Residue replacements in a nanobody directed at tick protein NATD1

An arginine in a helix near the C-terminus marked the site on the target, protein NATD1 from Ornithodoros. The binder was a 119-residue nanobody, numbered sequentially here rather than by an antibody scheme. All structures and effects came from computation, and none was measured experimentally.

Target: MSAASRYSSQPFHVEHDEKNKEFFIRLGKDKAVLQYEVVNATTLDLVHTEVPESMRGQGIAKHLAKAAFDHLVERHLKGKLTCTYLAKYARESTNPEYAKHTFL

Starting nanobody: EVQLVESGGGVVQPGGSLRLSCAASGSTIRDAILAWYRQAPGKQRELVALISSGGNIDSADSVKGRFTISRVNAKDTVYLQMNSLRPEDTALYYCYMIVLRGGDYTEYWGQGTLVTVSS

The two are predicted to dock like this:
């Protein structure tokens, strides 16, 4: 049974806080984050992904990864994958644009 | 120098099968992303199937259930098994590879192998 097509709103809204250099999803009091550093004008270092235990098992880290990688592609940036979860995500991804915009 | 050489194309009747091969030289495919694209006369090149470096597969809806991409890293070779071929599968089939090097990437294309599905 597909859960996504039966709801009037998306369960996971990824926001990008450029000032604090993070992508995040907030569900009530809980917050899952993907944090990065700016290496230079064309390169980010994707450093850390953290999903609180209360939010685990719902694919939240994948949504954060997708948002960050889409941002790299859309803005013509490169992303160093210091975060090991994101390195795994990139290796498993079937989106060839992600490979072009990321590196270890 | 990295080269991709396709083989296995030919003329086949509808409902038939073909197996395309793409041999890479000058680079290992172990950490590469590999795909097959096709281009029919008068049409734009389109993705047929892709296999990630981690082994995950994505295929165009038009070929799902009929075509299977696979890779054998020890042979530096990627394959496309094509079953239940239809006339609309007639196209020049291209091998495609992305190799990651030192924070950058290089794309490689083969010359193509022709598949004709005709009664």
């Amino acid at each position: 049974m597909s859960a996504a097509s039966r709801y009037s709103s998306q369960p996971f809204h990824v926001e990008h806080d450029e000032k604090n250099k993070e992508f995040f999803i907030r569900l009530g009091k809980d917050k899952a984050v993907l944090q990065y550093e700016v290496v230079n004008a064309t390169t980010l270092d994707l450093v850390h992904t953290e999903v609180p235990e209360s939010m685990r098992g719902q694919g939240i880290a994948k949504h954060l990864a997708k948002a960050a990688f889409d941002h790299l592609v859309e803005r013509h940036l490169k992303g160093k994958l210091t975060c090991t979860y994101l390195a795994k995500y990139a290796r498993e991804s079937t989106n060839p644009e992600y490979a072009k915009h990321t590196f270890l | 120098e990295v080269q991709l050489v396709e083989s296995g194309g030919g003329v086949v009747q509808p409902g038939g099968s073909l197996r395309l091969s793409c041999a890479a030289s000058g680079s290992t495919i172990r950490d590469a992303i590999l795909a097959w694209y096709r281009q029919a006369p008068g049409k734009q090149r389109e993705l047929v199937a892709l296999i990630s470096s981690g082994g995950n597969i994505d295929s165009a809806d038009s070929v799902k259930g009929r075509f299977t991409i696979s890779r054998v890293n020890a042979k530096d070779t990627v394959y496309l098994q094509m079953n239940s071929l239809r006339p609309e599968d007639t196209a020049l089939y291209y091998c495609y590879m992305i190799v990651l090097r030192g924070g950058d990437y290089t794309e490689y294309w083969g010359q193509g192998t022709l598949v004709t599905v005709s009664s």

In the starting model, the binder's CDR2 lay along target Arg91, Glu92, Thr94 and Pro96, while CDR3 reached target Lys78, Pro96, Ala99 and Lys100. Each variant was built on and compared with the reference, the best design up to that point. All replacements were in the binder.

(1) The p.Tyr105Arg variant was predicted to bind far worse. Tyr105 in CDR3 had rested against target Lys100, whereas the variant could not be placed reliably. Exchanging an aromatic surface for a positive charge beside a lysine was probably unfavorable.

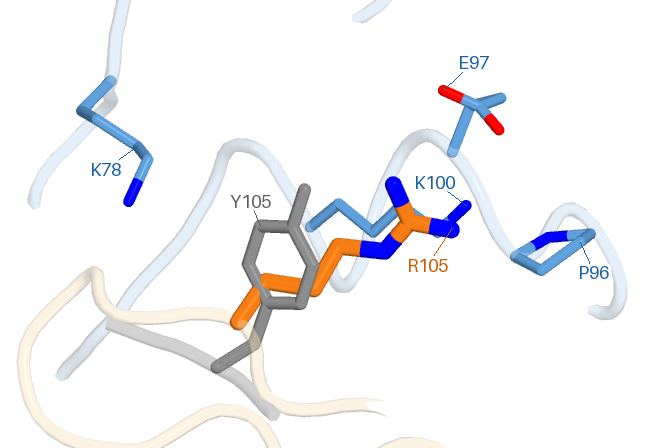
Overlay of p.Tyr105Arg on the reference pose near target Lys78, Pro96, Glu97 and Lys100, with the old side chain gray, the new one orange and target residues blue. Throughout, dashed lines are the polar contacts of just the one model drawn; only those that persist from model to model count as bonds in the text.

(2) With p.Asp31Asn/p.Ile98Leu, predicted binding was much worse. Asp31 in CDR1 had made no consistent contact, and Ile98 in CDR3 had packed against target Pro96 and Lys100. No dependable complex emerged, and the loss could not be assigned to either replacement.

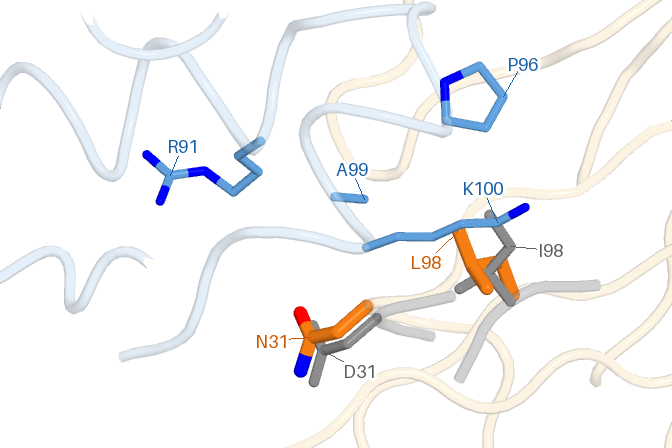
The p.Asp31Asn/p.Ile98Leu replacements with target Arg91, Pro96, Ala99 and Lys100.

(3) The pair p.Ile33Asp/p.Tyr96Arg was also predicted to bind far worse. Ile33 in CDR1 had contacted target Ala99, and Tyr96 at the base of CDR3 had grazed target Lys100. The variant's position was uncertain; an acid beside a methyl group or an arginine near a lysine could each have been responsible.

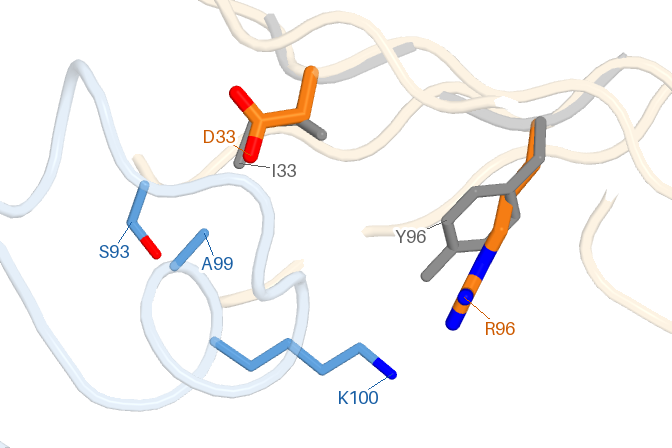
Overlay of p.Ile33Asp/p.Tyr96Arg on the reference pose near target Ser93, Ala99 and Lys100.

(4) The p.Asp104Pro replacement left predicted binding essentially unchanged and was not retained. It removed a CDR3 salt bridge to target Lys78, and proline made no lasting contact. Binder Ile98 gained packing with target Ala99, while binder Asn56 lost packing with target Glu92. The salt bridge appeared dispensable.

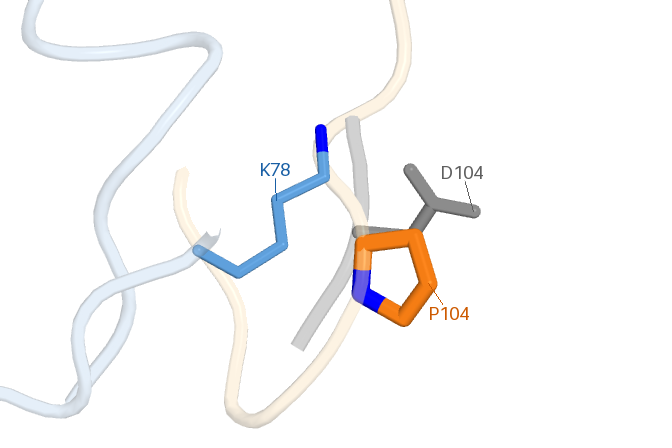
The p.Asp104Pro replacement with target Lys78.

(5) The p.Leu100Gln variant was predicted to bind far better and became the reference. Leu100 in CDR3 had only packed against target Ala99. Glutamine kept that contact and added hydrogen bonds to the backbone of target Ala99 and Thr102, although binder Ser52 lost its packing with target Glu92. A long, neutral amide apparently satisfied backbone groups at the helix end that leucine could not.

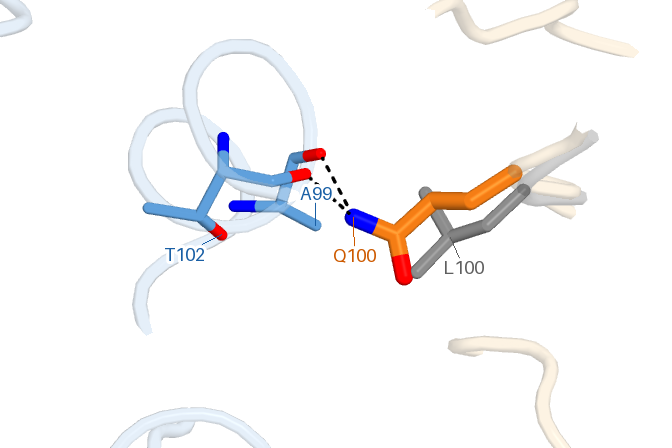
The p.Leu100Gln replacement with target Ala99 and Thr102.

(6) For p.Gly54Glu/p.Gln100Trp, the model predicted much worse binding. Gly54 in CDR2 had shared a main-chain hydrogen bond with target Arg91, and Gln100 had bonded to target Ala99 and Thr102. No credible binding geometry remained. Glutamate may have strained the CDR2 turn, or tryptophan may have been a poor, bulky substitute for the amide.

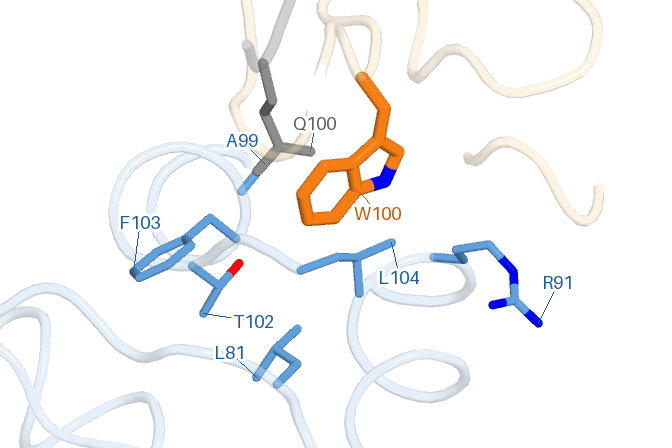
Position 100 of p.Gly54Glu/p.Gln100Trp with target Arg91, Ala99, Thr102 and Phe103.

(7) The p.Ser53Ala variant was predicted to bind better and was adopted as the reference. Ser53 in CDR2 had hydrogen-bonded to the backbone of target Arg91; alanine bonded through its own main chain and also packed against the arginine. The backbone of binder Arg30 gained a bond to Arg91, and binder Ser52 gained packing and a bond with target Glu92, while binder Asn56 lost its packing there. The small methyl group seemed to let the loop sit more snugly.

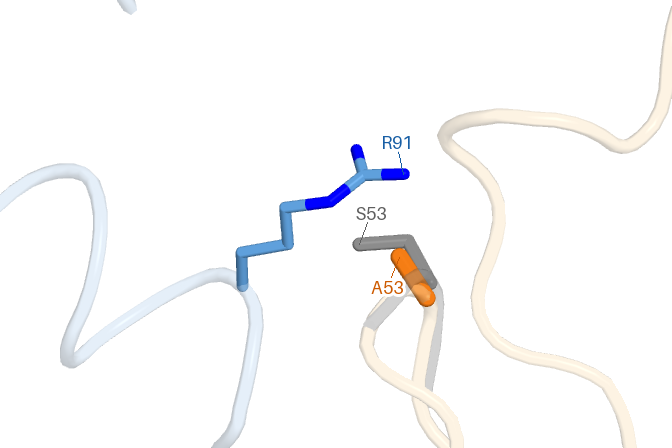
The p.Ser53Ala replacement with target Arg91.

(8) Predicted binding was far worse with p.Ser52Asp. Ser52 in CDR2 had bonded to the backbone of target Glu92 and packed against that residue and target Thr94. The nanobody moved to another orientation, in which aspartate only brushed target Arg91. A carboxylate was plausibly ill suited to backbone carbonyls and the neighboring glutamate.

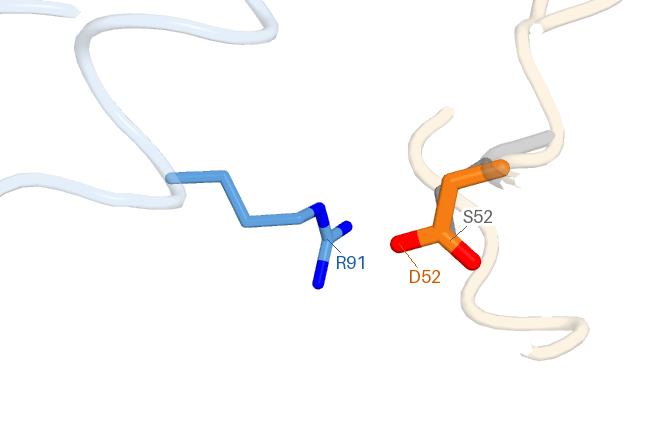
The p.Ser52Asp replacement near target Arg91, with the earlier binder overlaid.

(9) The p.Ser52Asn variant was likewise predicted to bind much worse. Asparagine bonded to the backbone of target Arg91, Glu92 and Ser93, and binder Asn56 regained packing with Glu92. However, serine's packing disappeared, as did the hydrogen bonds from binder Arg30 and Ala53 to Arg91 and a salt bridge to it from binder Asp31. Since both the acid and the amide fared badly, size probably mattered here.

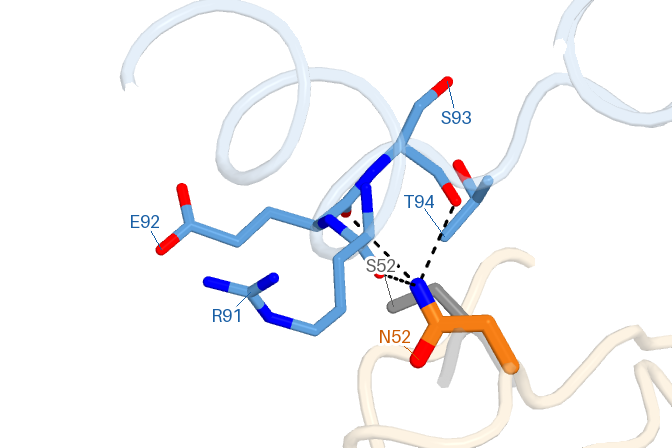
The p.Ser52Asn replacement with target Arg91, Glu92, Ser93 and Thr94.

(10) The p.Gln100Asp replacement made predicted binding far worse. The contacts of Gln100 with target Ala99 and Thr102 were lost, and the nanobody settled elsewhere, pairing aspartate with target Lys88. Aspartate is shorter and lacks a hydrogen-bond donor, so it presumably could not reproduce glutamine's bonds.

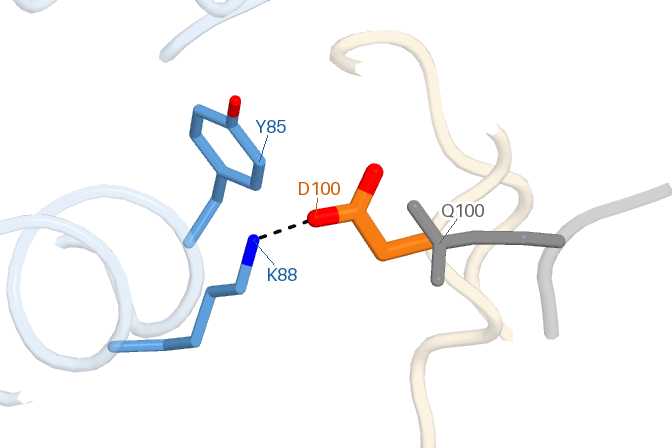
The p.Gln100Asp replacement near target Tyr85 and Lys88, with the earlier binder overlaid.

(11) The p.Leu50Ile/p.Tyr96Val combination was predicted to bind far worse. At CDR2 position 50, isoleucine packed against target Thr94 and Pro96 as leucine had. Val96 lost tyrosine's marginal contact with target Lys100, and binder Ser52 gained one with target Ser93. These small shifts did not explain so large a loss.

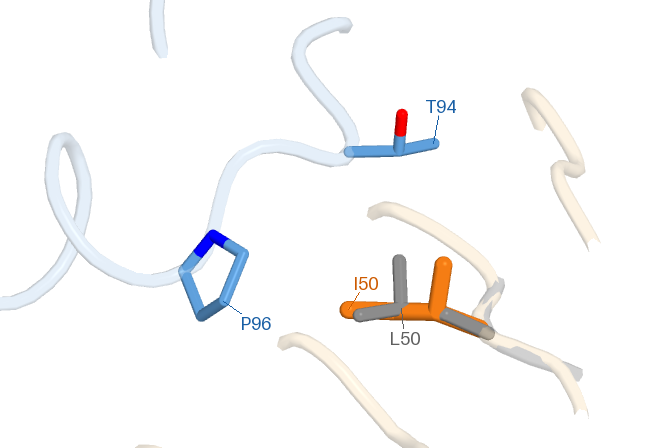
Position 50 of p.Leu50Ile/p.Tyr96Val with target Thr94 and Pro96.

(12) With p.Ala53Trp, the nanobody was predicted to bind worse. Tryptophan still lay against target Arg91 but lacked alanine's main-chain bond, and binder Arg30 and Asp31 lost their links to the arginine. The large ring probably crowded out these polar contacts.

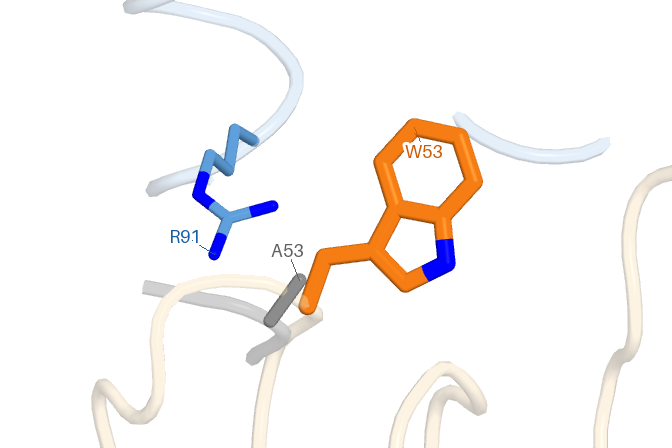
The p.Ala53Trp replacement with target Arg91.

(13) The p.Ile98Leu/p.Gly103Thr variant was predicted to bind better and became the reference. In CDR3, Ile98 had touched target Pro96, Ala99 and Lys100, whereas leucine touched only Lys100, against which binder Glu107 no longer packed. Binder Thr103 kept glycine's main-chain bond to target Lys78 and added packing against target Phe103. That contact may have helped, but neither replacement was tested alone. The tolerance of Leu98 cast suspicion on p.Asp31Asn in variant 2, although the backgrounds differed.

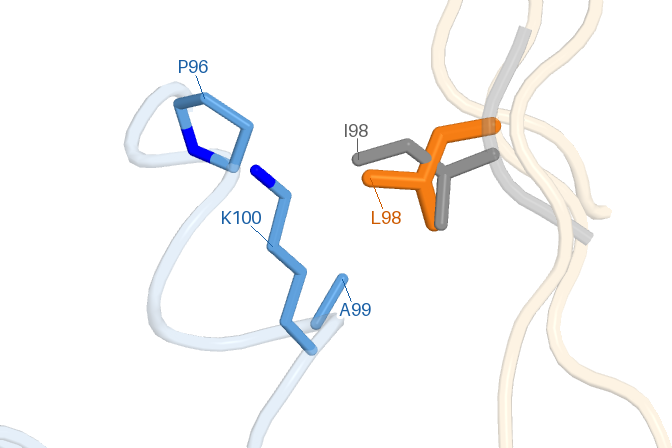
Position 98 of p.Ile98Leu/p.Gly103Thr with target Pro96, Ala99 and Lys100.

(14) Much worse binding was predicted for p.Leu50Lys. Leucine had covered target Thr94 and Pro96, and with lysine no trustworthy complex was obtained. This largely nonpolar patch probably disfavored a charged group.

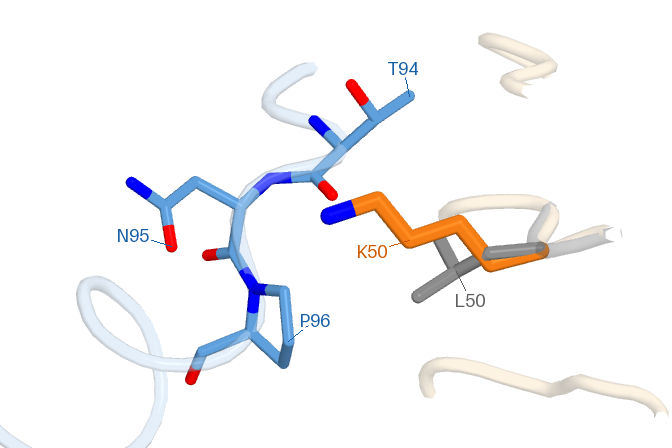
Overlay of p.Leu50Lys on the reference pose near target Thr94, Asn95 and Pro96.

(15) The p.Ala53Val variant was predicted to bind about as well as the reference, which was kept. Valine preserved both the packing and the main-chain bond with target Arg91. Binder Arg30 lost its bond to Arg91 and binder Ile33 its contact with target Pro96, at no evident cost. The position thus seemed to accept a modest increase in size.

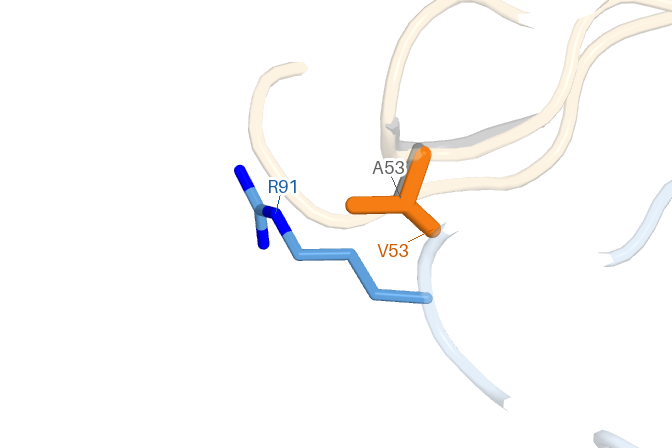
The p.Ala53Val replacement with target Arg91.

(16) The p.Leu50Arg variant was predicted to bind worse. Arginine maintained leucine's contacts with target Thr94 and Pro96, and binder Leu98 met Pro96 as binder Ile33 left it. Charge again seemed unfavorable, though the penalty was smaller than for lysine, perhaps because the flat guanidinium group could still pack.

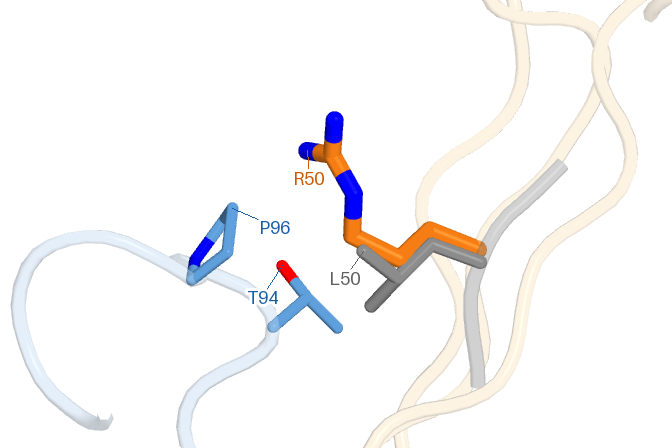
The p.Leu50Arg replacement with target Thr94 and Pro96.

The best design overall was variant 13, carrying p.Ser53Ala/p.Ile98Leu/p.Leu100Gln/p.Gly103Thr. It was predicted to bind far better than the starting nanobody, and its interface was modelled with confidence.

Final nanobody: EVQLVESGGGVVQPGGSLRLSCAASGSTIRDAILAWYRQAPGKQRELVALISAGGNIDSADSVKGRFTISRVNAKDTVYLQMNSLRPEDTALYYCYMLVQRGTDYTEYWGQGTLVTVSS

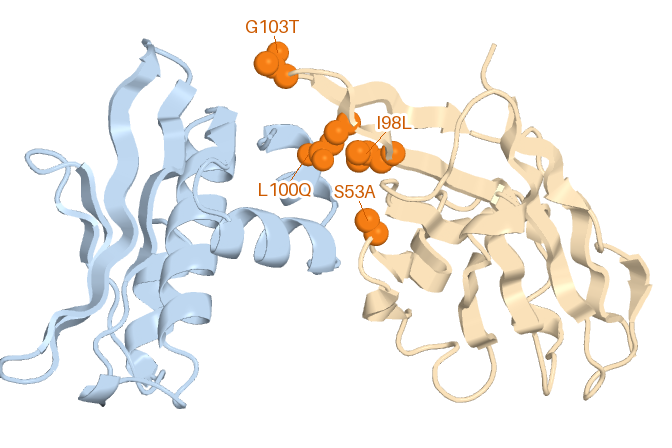
The final complex, with the target pale blue, the binder pale orange and side chains that differ from the start as orange spheres.

Overall, the predictions favored a binder that hydrogen-bonded to the target's backbone in two places. At target Ala99 and Thr102, they favored glutamine at binder position 100 over leucine or aspartate. At target Arg91 and Glu92, they favored a compact CDR2, with serine at 52, alanine or valine at 53 and the original Gly54, supported by Arg30 and Asp31 in CDR1. Between these places, the preferred model had binder Leu50 covering target Thr94 and Pro96, binder Ile33 against Pro96, and binder Leu98, Tyr105 and Glu107 around target Lys100. Binder Thr103 reached target Phe103, while the salt bridge to target Lys78 appeared optional. The predictions disfavored positive charge at binder positions 50 and 105, aspartate or asparagine at 52, a bulky ring at 53, and new bonds gained at the expense of the network around target Arg91.